The target is a bacterial glutaredoxin domain-containing protein.

Target sequence: MTQSSETTVTIYTHPDCAYSSAAKMDYRHRGVSFVEIDVSKERDKIDDLLSLTGGERVTPVIVENGEATIGFKGGN

Starting nanobody, numbered sequentially along the chain: QVQLVESGGGMVQPGGSLRLSCAASGFTVYDYYMSWVRRAPGKGPEWVSTIRSGSTITYYADSVKGRFTISRDNAKNTLYLQMNSLKPEDTALYYCARMDRKGNKIRINHYWGQGTQVTVSS

The two are predicted to dock like this:
């Protein structure tokens, strides 16, 4: 992953999560690049997700500008 | 100034117990999600446990469930990790961390201390 600024966006997702799909669609629509981490495929990233949330197994988690947001538009 | 000072580490045999302490200053531990994170030799950080701000709700990594207990003492502004049934794979430098969580927003760069070494060897 190349990071030239703090504008890199990472979205932790699950394929069964409608709010994960909505988040990806929103970022795509706005033309904002992001890295997706599908936790159903990258199971070694589940510990990273838990570290970000403090133990909560939820998606989406959106990491942007040094901040993690749990959920998308009030849902997860 | 925010400060976190870990203590209570040491050398124990497998099956032994230790209690780690994290003395906090510059903020009230009760008001924050507080975590224990460990770093084994040659490995990156591994989340261990979290206690939720304003409550007694706790979370644990699968590898430590049933053996470790996170708690805090609000009067002493101190976080604890009780570690029982220790295994060689628990050998690591243990840090406490303050998570800057406001609702569903979490700052990625946490405050943490210098760490306390736990060594479990047969």
């Amino acid at each position: 992953m190349t990071q030239s600024s703090e504008t890199t966006v990472t979205i932790y997702t699950h394929p069964d999560c409608a709010y994960s799909s909505a988040a990806k669609m929103d970022y795509r629509h706005r033309g904002v690049s992001f890295v997706e981490i599908d936790v159903s495929k990258e199971r070694d990233k589940i510990d990273d997700l838990l570290s970000l949330t403090g133990g909560e197994r939820v998606t989406p988690v959106i990491v942007e500008n040094g901040e993690a947001t749990i959920g998308f538009k009030g849902g997860n | 100034q925010v400060q976190l000072v870990e203590s209570g580490g040491g050398m124990v045999q497998p099956g032994g117990s230790l209690r780690l302490s994290c003395a906090a200053s510059g903020f009230t531990v009760y008001d924050y999600y507080m975590s224990w994170v460990r770093r084994a030799p040659g490995k990156g950080p591994e989340w261990v446990s979290t206690i939720r701000s304003g409550s007694t709700i706790t979370y644990y990594a699968d590898s430590v469930k049933g053996r470790f207990t996170i708690s805090r003492d609000n009067a002493k502004n101190t976080l604890y990790l009780q570690m029982n049934s220790l295994k060689p794979e628990d050998t690591a430098l243990y840090y406490c961390a303050r998570m800057d969580r406001k609702g569903n927003k979490i700052r990625i760069n946490h405050y943490w201390g210098q760490g306390t070494q736990v060594t479990v060897s047969s």

All structures and effects on binding described here are computed predictions, not laboratory measurements.

## Step 1: Y59E

The first swap, Y59E, replaces a tyrosine in the binder's CDR2 that rests against G55 and E56 in a target loop. It is predicted to boost binding, and the variant becomes the running best. The glutamate touches only G55, and elsewhere binder I106 loses its contact with target T53. These contacts do not explain the gain.

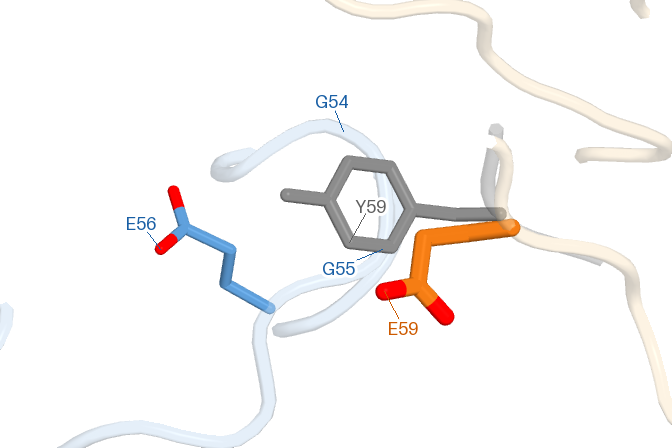
Y59E beside target G54, G55 and E56, with the old side chain in gray, the new one in orange and target residues in blue. Only one of the repeated predictions is pictured each time, with dashes for its possible hydrogen bonds; only those that persist from model to model count as bonds in the text.

## Step 2: I106K

In CDR3, I106K changes a residue that pairs its backbone with target A68 and leans on target I70. Computed binding goes down sharply, and isoleucine stays. The variant cannot be placed on the target with confidence, probably because a long, charged side chain suits these nonpolar neighbours poorly.

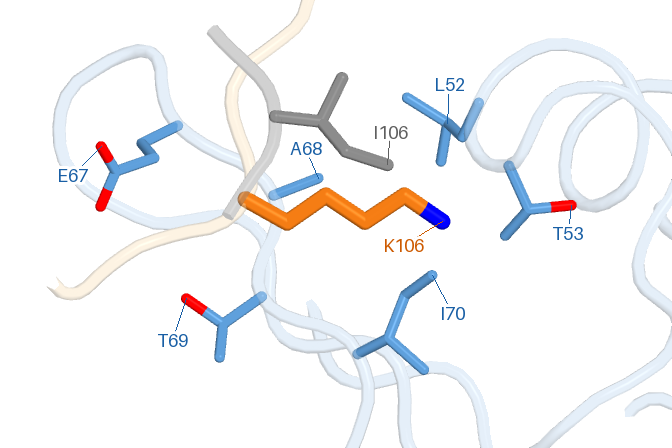
I106K, laid onto the earlier design's pose, with target L52, T53, A68 and I70.

## Step 3: N104G

N104G removes a CDR3 side chain that lies against target I70 and hydrogen bonds to its backbone, alongside a bond between the two main chains. The variant ranks far worse and is dropped. No reliable complex emerges. Glycine gives up the side-chain contacts and may also leave the loop too flexible.

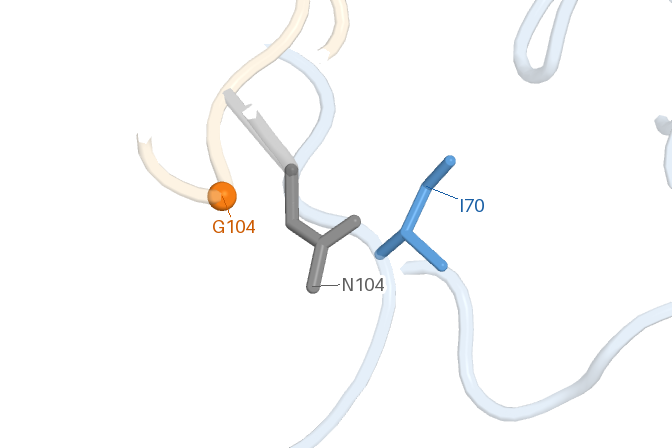
N104G next to target I70.

## Step 4: R101V

The swap R101V replaces a CDR3 arginine that forms a salt bridge with target E56 and a hydrogen bond to the backbone of target T53. It is predicted to be strongly deleterious, so arginine is retained. The binding geometry becomes uncertain. A short, nonpolar valine side chain can make neither interaction, which is the likely cause.

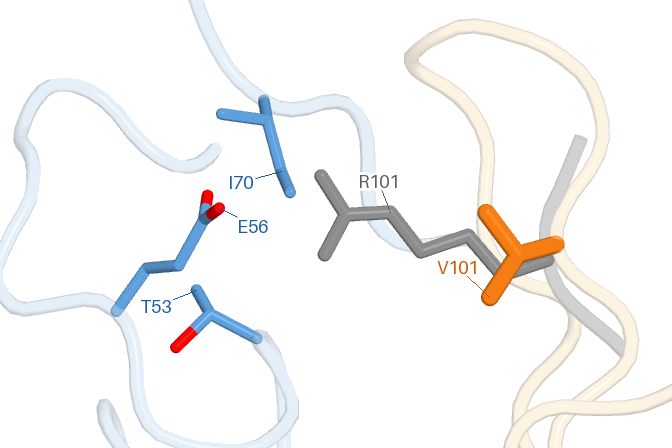
R101V with target T53, E56 and I70.

## Step 5: K105G

Binder K105 lies along E67 and T69 of a target strand and hydrogen bonds to T69. Removing its side chain with K105G is predicted to diminish binding greatly, and the running best stands. There is no trustworthy pose to inspect, but lost contacts and a looser backbone could both weaken the pairing of CDR3 with this strand.

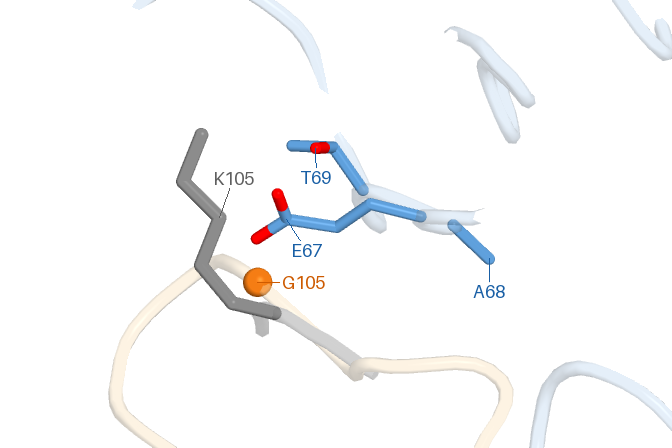
K105G along target E67, A68 and T69.

## Step 6: N104K

N104K puts lysine in place of the binder asparagine that holds target I70 through both backbone and side chain. The swap is predicted to be neutral and is not carried forward. Lysine keeps the main-chain bond and the packing, but trades the side-chain bond to I70 for one to target N76. The new bond plausibly compensates for the old.

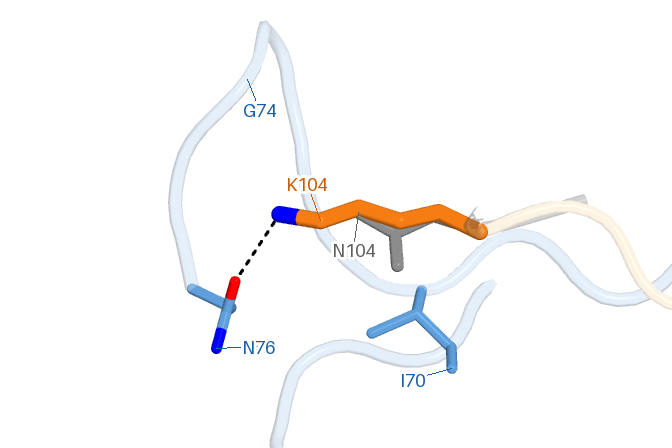
N104K among target I70, G74 and N76.

## Step 7: I108P

I108P alters a CDR3 residue that sits against target G66 and E67 and shares a backbone hydrogen bond with G66. The variant is predicted to bind far worse and is set aside. It finds no convincing position on the target. Proline lacks an amide hydrogen and restricts the main chain, so it probably disrupts the backbone pairing.

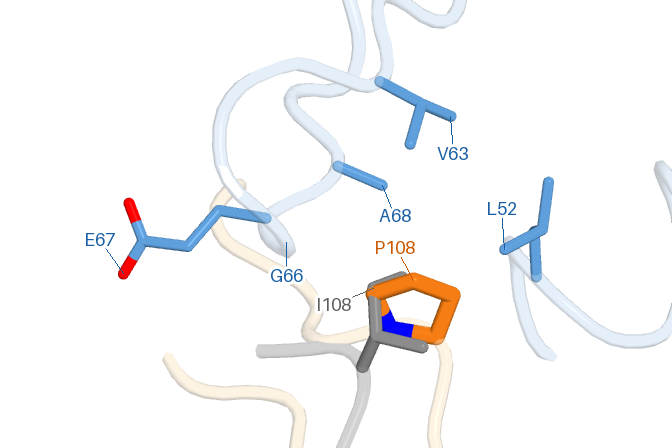
I108P with target L52, V63, G66, E67 and A68.

## Step 8: Y33W

In CDR1, Y33W enlarges an aromatic residue that only grazes target T53 and E56. Computed binding goes up, and the swap joins Y59E in the running best. The tryptophan packs against target G54, while binder I108 gains a contact with target A68. Glycine leaves its backbone accessible, and the broader ring may cover that surface better.

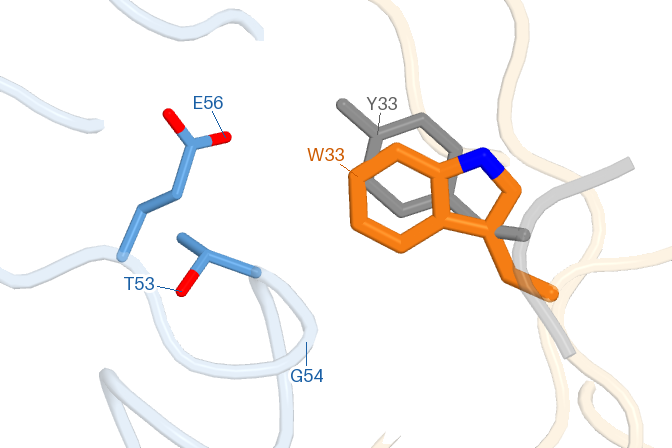
Y33W facing target T53, G54 and E56.

## Step 9: W33S

W33S exchanges the binder's new tryptophan, which rests on target G54, for a small polar residue. This ranks far worse, so tryptophan remains. The modelled complex is unreliable. Serine is much smaller than either tyrosine or tryptophan, suggesting that this position needs bulk to reach the target or support the neighbouring binder loops.

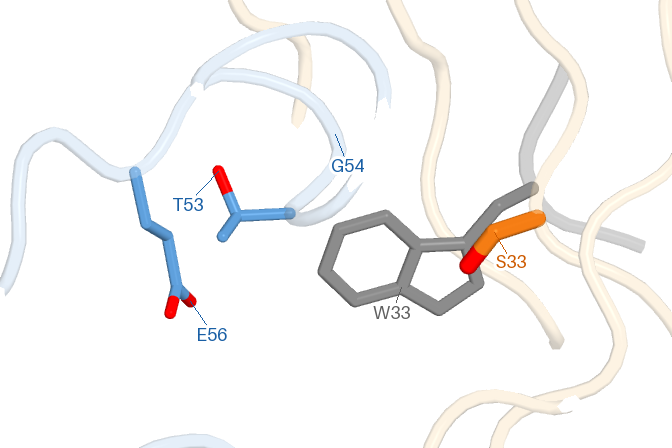
W33S near target T53, G54 and E56.

## Step 10: T50E

In the running best, T50 of CDR2 touches target G54 and hydrogen bonds to its backbone. The swap T50E is predicted to diminish binding severely and is discarded. No pose is well supported. A longer, charged side chain probably cannot fit so close to the target's main chain.

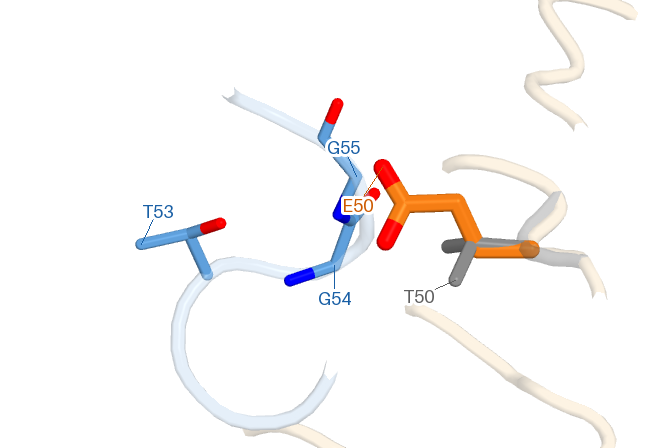
T50E, laid onto the earlier design's pose, with target T53, G54 and G55.

## Step 11: E59L

E59L makes a nonpolar residue of the binder glutamate, which by now only brushes target G54 and G55. Computed binding is about the same, and glutamate is kept. Leucine makes equally little contact, so the gain in step 1 may owe more to removing tyrosine than to adding charge. Binder W33 also loses its packing on G54, which suggests that this contact is not the whole of tryptophan's benefit.

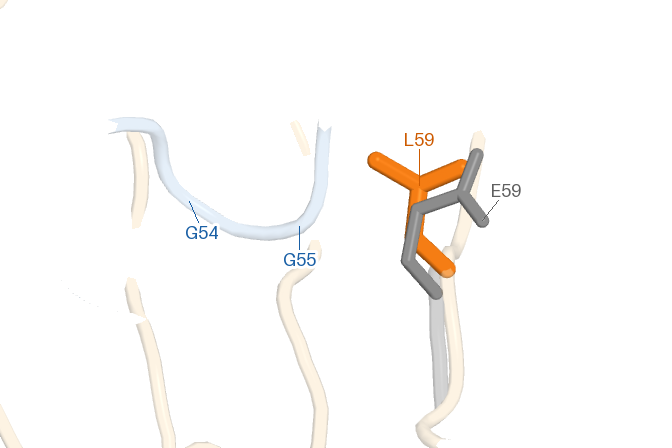
E59L beside target G54 and G55.

## Step 12: I106V

I106V trims one carbon from a binder residue that now lies against target A68 and I70 and pairs its backbone with A68. The swap is predicted to be beneficial and enters the running best. Valine keeps the backbone bond but loses both packing contacts, and binder I108 no longer packs against A68. The contacts offer no clear reason for the gain, though a smaller branched residue may fit more easily while still favoring an extended backbone.

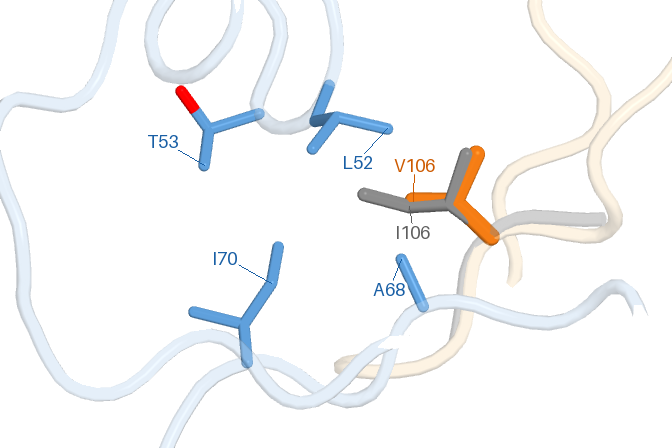
I106V among target L52, T53, A68 and I70.

## Step 13: T50K

T50K introduces a positive charge where the binder's threonine meets target G54. The variant is predicted to bind much worse, leaving the running best unchanged. Its placement is uncertain. Since glutamate fares similarly, the problem is more likely length or the burial of a charge than the sign of that charge.

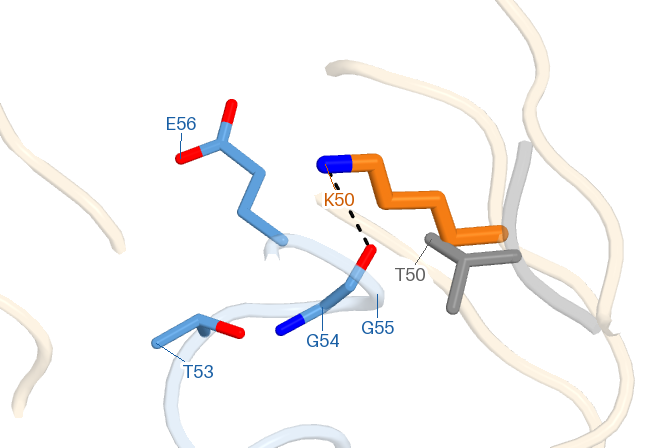
T50K with target T53, G54, G55 and E56.

## Step 14: T50N

With T50N, the same threonine against target G54 becomes an uncharged polar residue that is only a little larger. Computed binding goes down steeply, and threonine stays. Here too no dependable complex is predicted. Charge therefore cannot explain all three losses at this position, and threonine's compact, branched shape seems to matter.

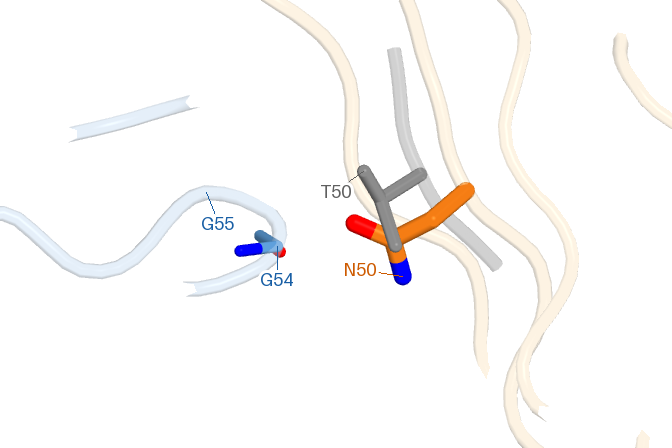
T50N next to target G54 and G55.

## Step 15: N104Q

N104Q lengthens by one methylene the binder asparagine that touches target I70 and hydrogen bonds to its backbone. The variant ranks worse and is not adopted. Glutamine preserves the main-chain pairing and the packing but loses the side-chain bond. Unlike lysine, it gains no replacement at target N76, which may account for the difference.

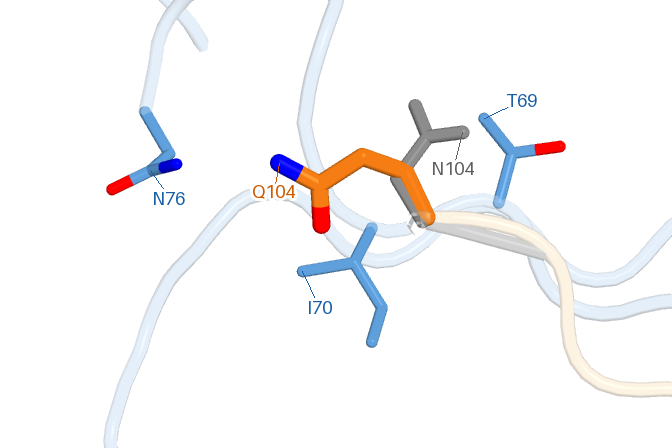
N104Q with target T69, I70 and N76.

## Step 16: V106N

V106N places a polar amide at the binder position whose backbone pairs with target A68. It is predicted to be highly deleterious, and valine is retained. The variant has no credible docked arrangement. Together with the lysine result, this points to a need for a nonpolar, beta-branched side chain suited to strand pairing.

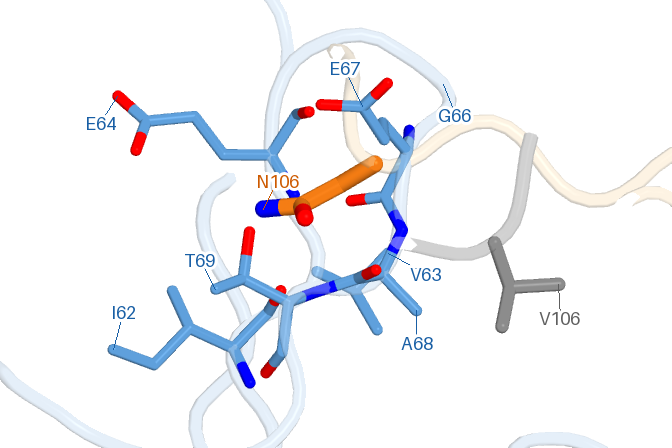
V106N, laid onto the earlier design's pose, near target V63, G66, E67, A68 and T69.

## Step 17: R107W

R107W replaces a CDR3 arginine that makes only glancing contact with target G66 and E67. The variant ranks far worse, and arginine stays. No binding mode is predicted with confidence, and the sparse original contacts do not explain so large a loss. The bulky ring might distort the loop, or the positive charge might be useful near E67.

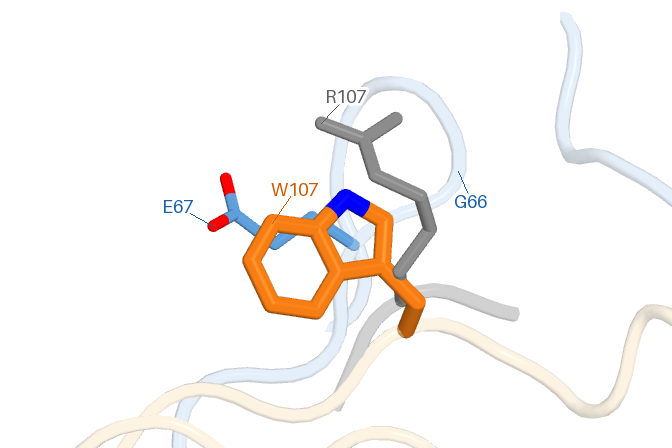
R107W beside target G66 and E67.

## The resulting design

The best design overall carries Y33W/Y59E/I106V. It is predicted to bind far better than the start, with moderate confidence in the modelled interface.

Final sequence: QVQLVESGGGMVQPGGSLRLSCAASGFTVYDYWMSWVRRAPGKGPEWVSTIRSGSTITEYADSVKGRFTISRDNAKNTLYLQMNSLKPEDTALYYCARMDRKGNKVRINHYWGQGTQVTVSS

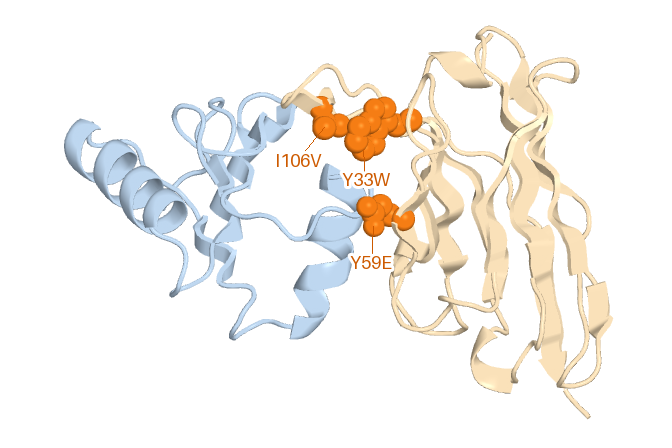
The whole final complex, with the target in pale blue, the binder in pale orange and the side chains changed by Y33W/Y59E/I106V as orange spheres.

## What this target wants

The predictions favor a CDR3 that runs along the target's strand, with binder residues 104, 106 and 108 bonding through their backbones to target I70, A68 and G66. Position 104 does best with a side chain that adds a hydrogen bond, as asparagine and lysine do, and 106 with a branched nonpolar one, valine ahead of isoleucine. Binder K105 covers target E67 and T69, while binder I108 reaches the nonpolar target residues L52 and V63.

Around target G54, the predictions favor a large aromatic at binder position 33, a compact threonine at 50, and an arginine at 101 to engage target T53 and E56. Binder position 59 is peripheral and accepts glutamate or leucine. The final model also shows packing by binder W47 and M99, salt bridges from binder R52 and D62 to target E56 and R57 respectively, and binder E46 close to the like-charged target D47, though no swap tests these positions.

The binder changes to avoid, by these predictions, are glycine at 104 or 105, glutamine at 104, proline at 108, polar or charged residues at 106, longer side chains at 50, small ones at 33 or 101, and tryptophan in place of R107.